Redesigning a Minibinder Against an HNH Endonuclease

The surface that the binder covered on this HNH endonuclease from Phenylobacterium spanned strands, helices and loops, mixing basic side chains with aromatic and aliphatic ones. The binder had 63 residues, forming two helices and a short tail.

Target sequence: MKMRPIALSGRGTVGDHRRYPGCRLLITCALCGWEKSYNPERVIARLRELNTGGHGTPLEQVARRIGWNCPACHHVRWRADLAWAPGMDVREIKRLTNLHR

Starting binder: SKPPISRETYEALEELLDYLQEIEFEMRRRGLTESPEYQTVVEAIAVVERFLDAADKQNLANL

Predicted starting complex, target first:
Amino acid sequence: MKMRPIALSGRGTVGDHRRYPGCRLLITCALCGWEKSYNPERVIARLRELNTGGHGTPLEQVARRIGWNCPACHHVRWRADLAWAPGMDVREIKRLTNLHR
Amino acid sequence: SKPPISRETYEALEELLDYLQEIEFEMRRRGLTESPEYQTVVEAIAVVERFLDAADKQNLANL
């Protein structure tokens, strides 16, 4: 199941999830497309627990800090996006997209 | 290196957490927060959250 990334203007941060209630933080292998999503608030909590960041942490920094090998292709080439959760209401997606243009 | 919890198991725990949170919300809405059944649901939520925390500590160790 492939999640739809949210188009963010500028450099995206984990905290940008607050503009899109219900969205996920999506980790994707750039080589093979294997993906795993996380609750963004749990990611922020982990950053604060480690004292290495918070809501302002850039998504690309989160991706760089993922050190484990992709379970499918065994490479380390991660990207991070915010993404709409599966089954999210299309009208709400459109409303939020228009609101944060 | 291997995550301590597979993606499939992690996702199943997240679904269980969502379901338990829905039950907790409904019981709170109905004013059942003093019941032993409500306390059991709260404890179950805490257990599932501890599993997810352990998985996050491994998978997001260097965040």

All structures and changes in binding were computed by a model, not measured in the lab. Each design was made from, and compared with, the best one so far, called the reference.

The first design combined N59F and L63S. Binder Asn59 had made a backbone hydrogen bond to target Trp68, and binder Leu63 had rested against target Arg46, Leu47 and Val62. By the model's reckoning, the variant was a far weaker binder than the reference. No reliable pose emerged, but serine plausibly gave up hydrophobic packing.

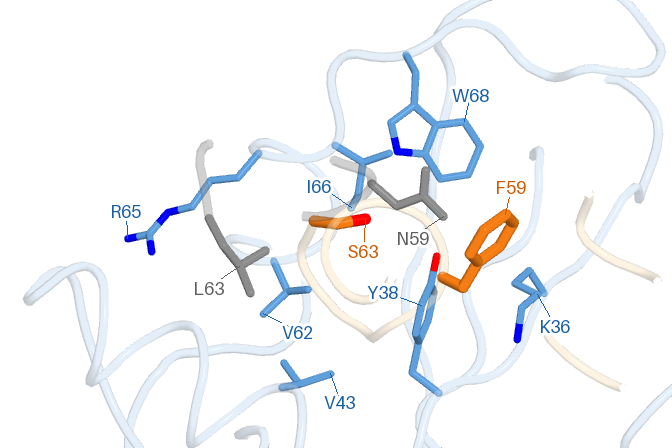
L63S and N59F laid onto the earlier pose near target Tyr38, Val62 and Trp68, with old side chains gray, new ones orange and target residues blue. Here and below, any dashes link polar atoms that lie close in one sampled model; the discussion ignores those that don't recur across predictions.

Next came D18E, K57E and N59D. Binder Asp18 had lacked a steady partner, Lys57 had touched target Arg46 and Glu49, and Asn59 had bonded to target Trp68. The set seemed to help predicted binding and became the reference. In a shifted pose, binder Glu57 formed salt bridges with target Arg42 and Arg46, while binder Asp59 paired with target Lys36 and hydrogen-bonded to target Tyr38. Binder Glu18 stayed free. The added acids probably complemented this basic patch.

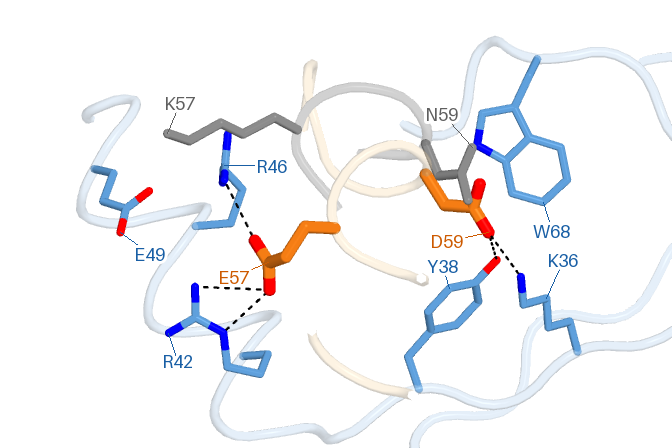
N59D and K57E with target Lys36, Tyr38, Arg42 and Arg46.

D56T and A61R replaced an aspartate that had contacted target Lys36 and Tyr38 and an alanine that had grazed target Arg46 and Leu50. On this prediction, they would make binding about the same, and the reference stood. Threonine kept only the tyrosine contact. Arginine paired with target Glu49 but approached target Arg42 and Arg46, so gains and losses may have cancelled.

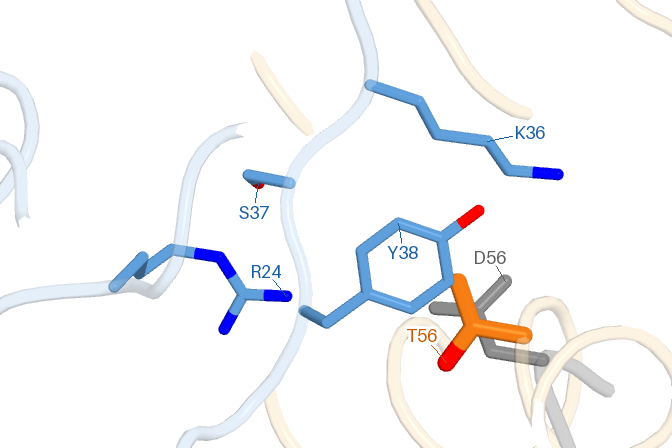
D56T with target Lys36 and Tyr38.

F25Y and L63W altered a phenylalanine lying on target Ala85, Gly87 and Met88 and the leucine now beside target Val43, Arg46, Leu47 and Arg65. As a variant of the reference, this was a weaker predicted binder. Tyrosine held no contact, while tryptophan reached target Leu25, Ile27 and Ile66. Its bulk may have caused the accompanying shift in pose.

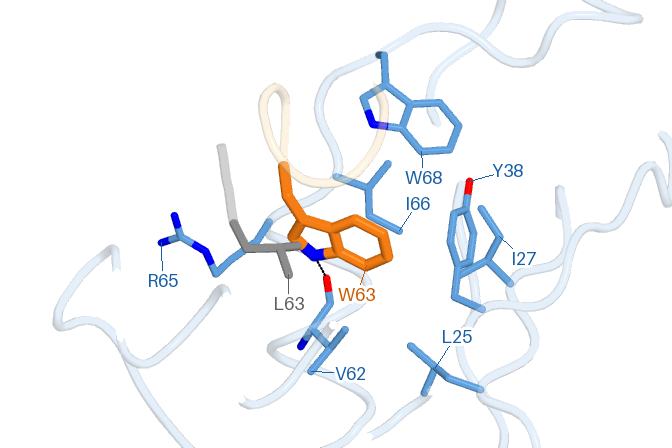
L63W among target Leu25, Ile27, Tyr38 and Ile66.

D53E and D56M changed two aspartates, the first engaged with target Arg24, Asn39 and Arg42, the second with target Lys36 and Tyr38. Taken as a pair, they appeared to disfavor modelled binding strongly. Both new side chains met target Arg42, but the pose moved and binder Glu57 lost its salt bridges. The longer residues probably fitted poorly here.

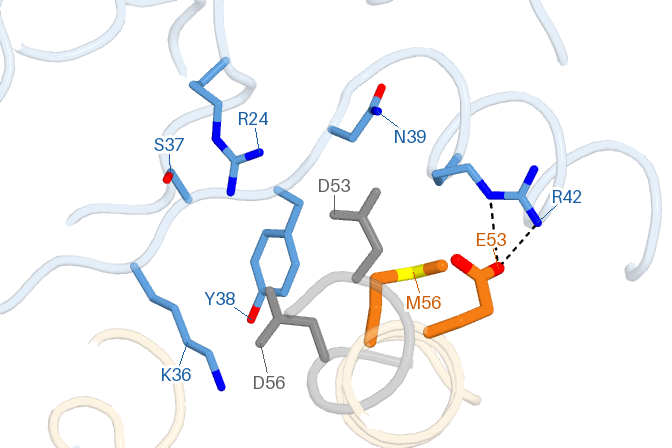
D56M and D53E with target Tyr38, Asn39 and Arg42.

F25L and D59A removed the ring beside target Ala85 and the carboxylate bonded to target Lys36 and Tyr38. The model reckoned this variant far weaker than the reference and could not place it reliably. Alanine's inability to make those polar bonds was one likely cause.

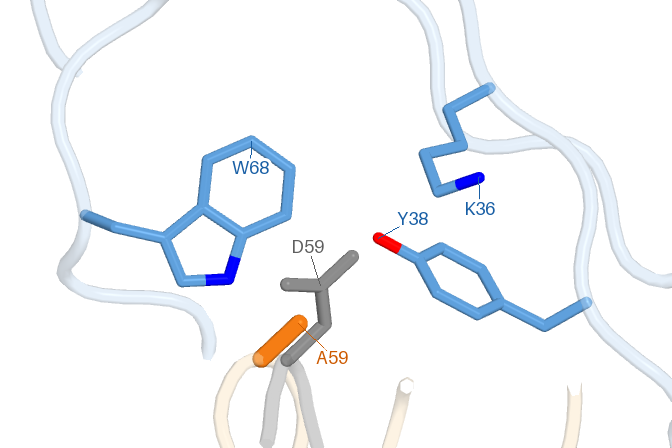
D59A with target Lys36, Tyr38 and Trp68.

L60Y, N62V and L63Q followed. Binder Leu60 had nestled among target Tyr38, Arg42, Val43 and Arg46, Asn62 had brushed target Leu50 and Arg65, and Leu63 had lain against target Val43 and Leu47. The trio seemed to hurt predicted binding badly. Tyrosine kept its predecessor's neighbors, but valine and glutamine found no steady partners, suggesting that the tail had lost its anchor.

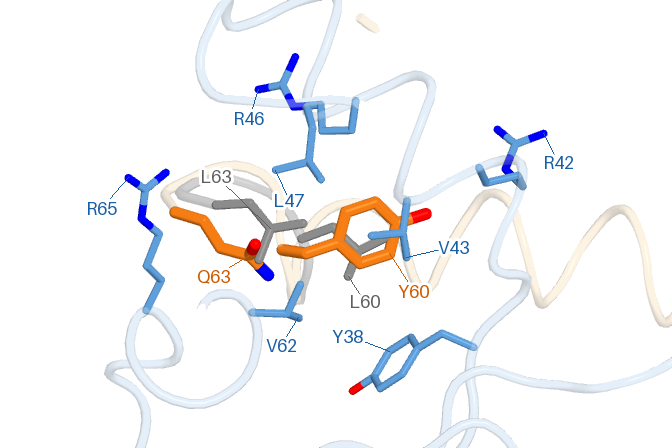
L63Q and L60Y with target Tyr38, Val43, Arg46 and Leu47.

Q21Y and E49N replaced a glutamine that had just reached target Pro86 and a glutamate with no steady contact. On this prediction, they would make binding stronger, and both were carried forward. Binder Tyr21 lay against target Gly22, Ala85 and Pro86, and binder Asn49 hydrogen-bonded to target Arg24. Aromatic rings pack well against proline, though either substitution could have supplied the gain.

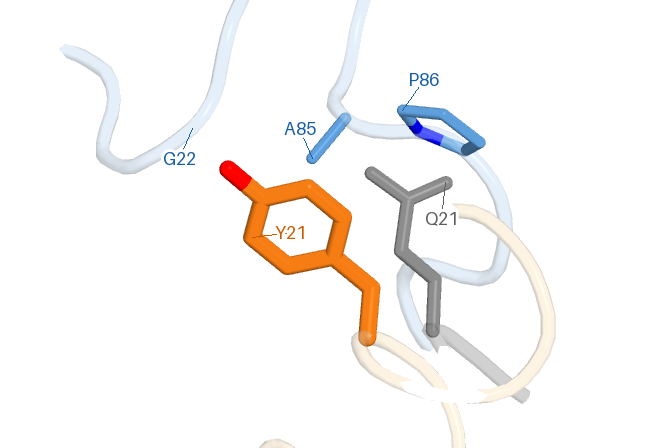
Q21Y with target Gly22, Ala85 and Pro86.

E18R and R29P changed a glutamate touching target Met1 and Pro86 and an arginine lying against the like-charged target Arg91. As a variant of the reference, this was predicted to bind about equally well, and it was not kept. Binder Arg18 retained the same neighbors, while proline touched nothing. Relief of repulsion may have been offset by proline's cost in a helix.

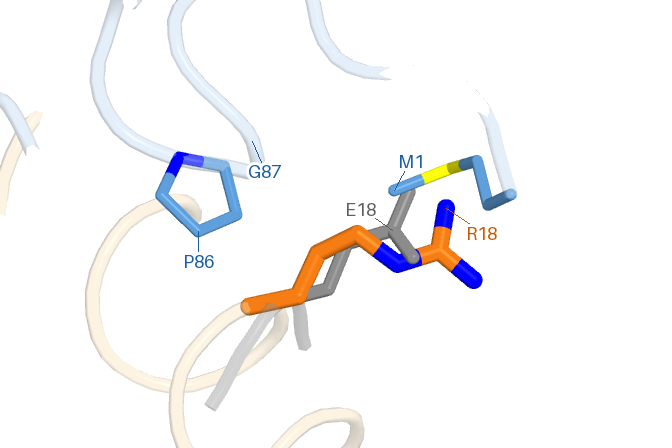
E18R with target Met1, Pro86 and Gly87.

Another design joined E18W, D59A and A61D. The glutamate had touched target Met1 and Pro86, the aspartate had bonded to target Lys36 and Tyr38, and the alanine's backbone to target Arg46. Taken together, the substitutions appeared to disfavor computed binding sharply. Tryptophan spread onto target Lys2 and Met3, and binder Asp61 paired with target Arg46. These gains apparently could not replace the lost side-chain bonds of binder Asp59.

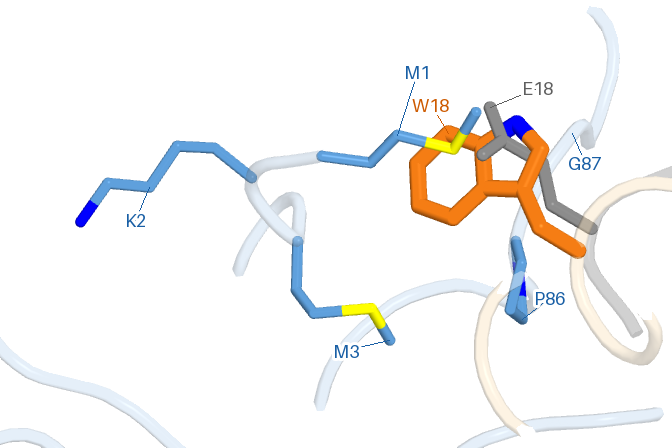
E18W with target Met1, Lys2, Met3 and Pro86.

E22H, D53T and L63F altered a glutamate on target Gly87, an aspartate hydrogen-bonded to target Asn39, and the leucine against target Val43 and Arg46. By the model's reckoning, the variant bound far more weakly than the reference. Histidine lost contact, threonine only grazed target Arg42, and phenylalanine left target Arg46 while reaching target Val62 and Ile66. The missing hydrogen bond and altered packing may both have mattered.

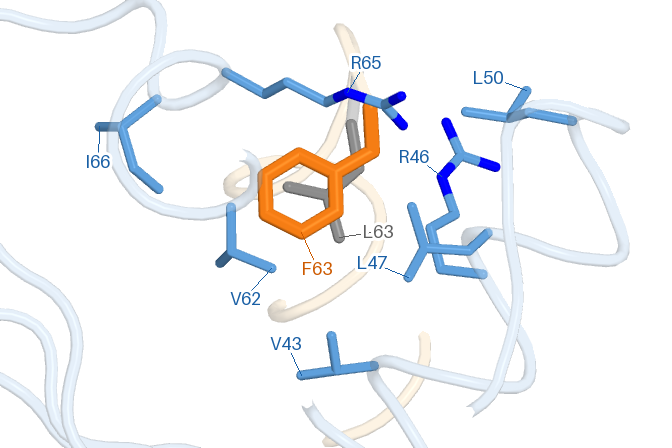
L63F among target Val43, Leu47, Val62 and Ile66.

R29E and D56T replaced the arginine beside target Arg91 and the aspartate then bridging target Arg24 and Lys36. The pair seemed to help binding in the model and became the reference. Binder Glu29 only skimmed target Arg91, Thr56 rested on target Tyr38, and binder Arg7 and Tyr10 gained hydrogen bonds to the backbone of a target strand. Charge reversal plausibly eased repulsion while preserving the helix, although neither substitution was tested alone.

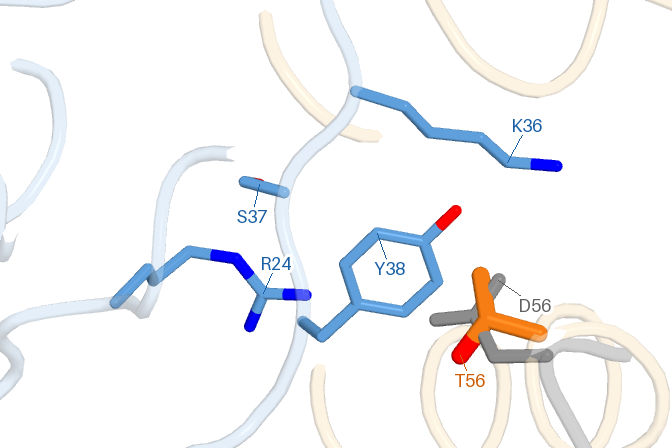
D56T with target Arg24, Lys36 and Tyr38.

Y10Q and T56L changed a tyrosine contacting target Lys36 and Ser37 and the threonine on target Tyr38. On this prediction, they would make binding much weaker. Glutamine kept both partners, and leucine extended to target Arg42, Val43 and Arg46, but binder Leu17 and Glu18 left target Pro86. The larger leucine may have levered the binder out of position.

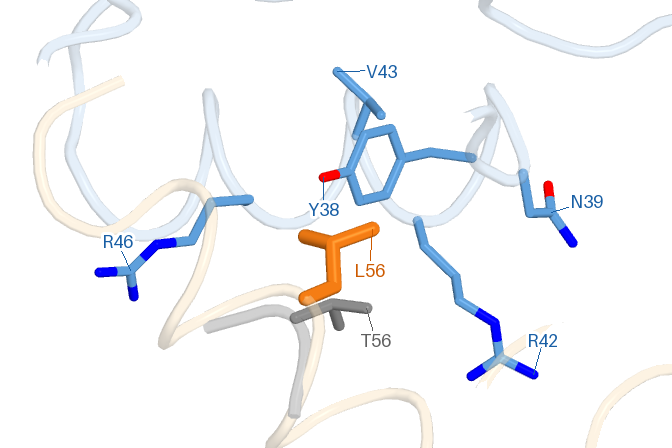
T56L near target Tyr38, Arg42 and Arg46, with the old binder laid onto the new pose.

L52G and N62Q altered residues in only glancing contact, the leucine with target Arg24 and the asparagine with target Leu50 and Arg65. This variant of the reference was a weaker binder in the model. Glutamine reached target Trp68, glycine touched nothing, and binder Asn49 lost its bond to target Arg24. Glycine may have loosened the second helix.

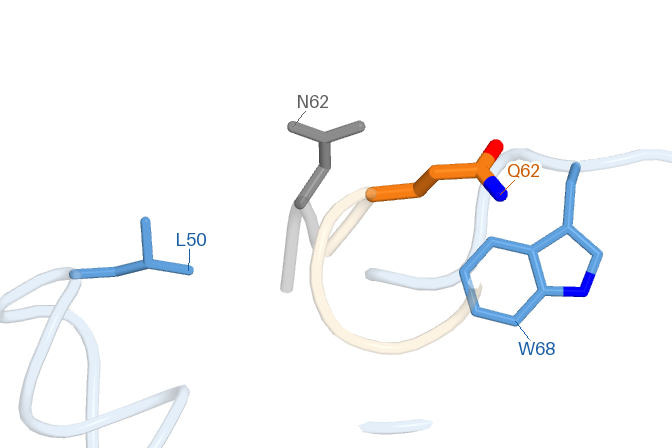
N62Q with target Leu50 and Trp68.

F25L and D53N replaced the ring, by then against target Asp89, Arg91 and Glu92, and the aspartate contacting target Asn39 and Arg42. Taken together, they appeared to disfavor predicted binding heavily. The pose changed, leucine made no steady contact, and asparagine bonded only to target Arg42. Losing either the ring or the charge could have been responsible.

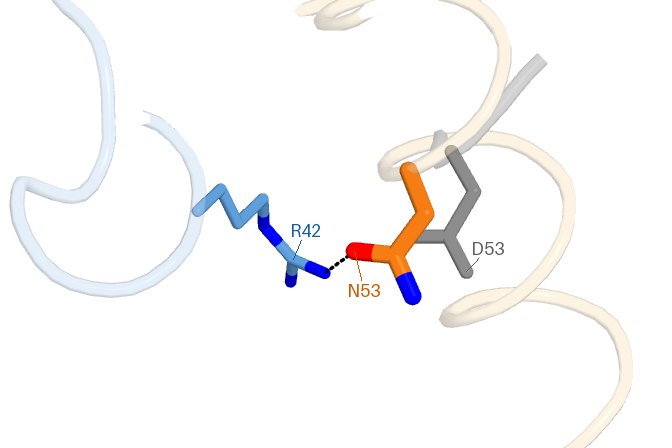
D53N near target Arg42, with the old binder laid onto the new pose.

R28H and L60S changed an arginine paired with target Glu92 and the leucine among target Tyr38, Arg42, Val43 and Arg46. The model judged the variant a far weaker binder and gave no dependable pose. Loss of a salt bridge and of hydrophobic packing was a reasonable, unconfirmed explanation.

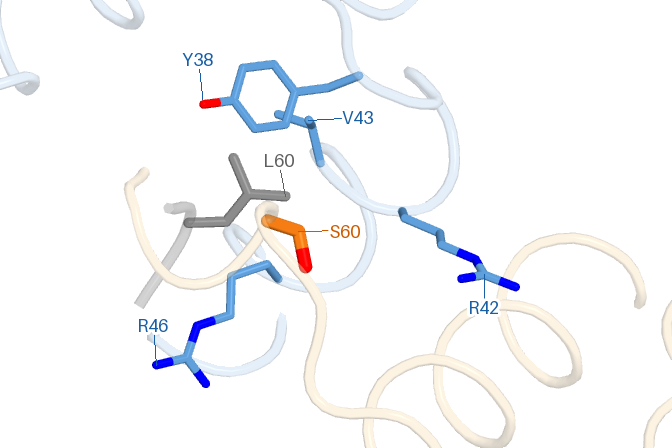
L60S with target Tyr38, Arg42, Val43 and Arg46.

E22F, L60F and A61P altered the glutamate on target Gly87, the same leucine, and the alanine grazing target Arg46 and Leu50. They seemed to hurt predicted binding severely. With no trustworthy pose, contacts could not explain the result, though crowding by a ring or backbone strain from proline was possible.

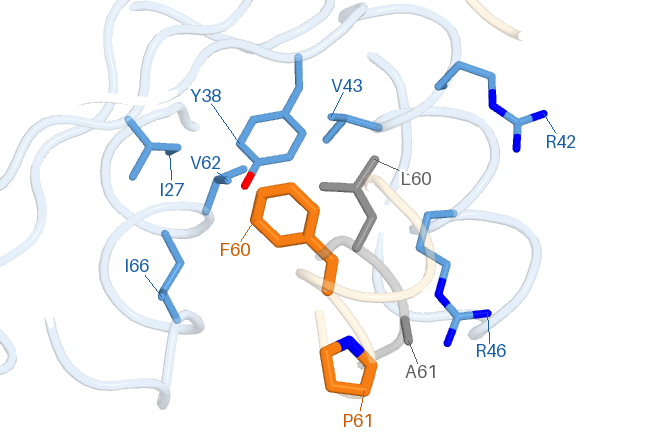
L60F and A61P with target Tyr38, Val43 and Arg46.

The best design overall carried D18E, Q21Y, R29E, E49N, D56T, K57E and N59D. It was predicted to bind far better than the start, with a confidently modelled interface.

Final binder: SKPPISRETYEALEELLEYLYEIEFEMRERGLTESPEYQTVVEAIAVVNRFLDAATEQDLANL

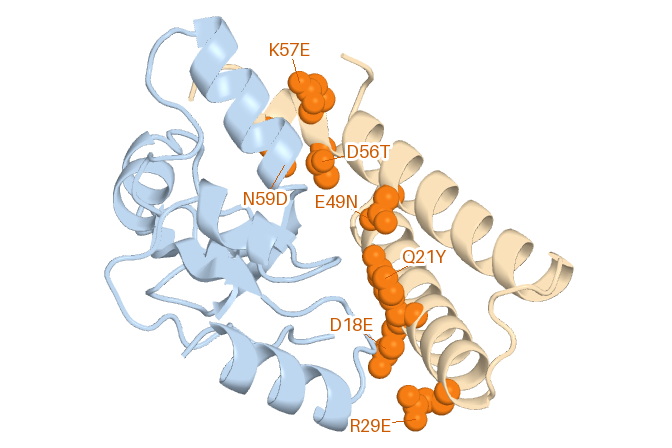
The final complex, with the target pale blue, the binder pale orange and side chains that differ from the start as orange spheres.

The predictions favored acidic side chains facing the target's basic patch: binder Asp53 at target Asn39 and Arg42, Glu57 at target Arg42, and Asp59 at target Lys36 and Tyr38. Beside them they favored leucine at binder positions 60 and 63, packed around target Val43 and Arg46, and a compact residue such as threonine at 56. Along the first helix, they favored aromatic rings, with binder Tyr10 at target Lys36 and Ser37, Tyr21 on target Pro86 and Phe25 against target Arg91. Glutamate at binder position 29, near that arginine, and asparagine at 49, bonded to target Arg24, also accompanied gains.

The predictions disfavored designs with polar or aromatic replacements for binder Leu60 or Leu63, long side chains at 56, glycine at 52, or the loss of binder Phe25, Asp53 or Asp59. Because substitutions always came in groups, these preferences remained inferences. Across the series, new contacts seemed most useful when the acidic side chains and the leucine packing stayed in place.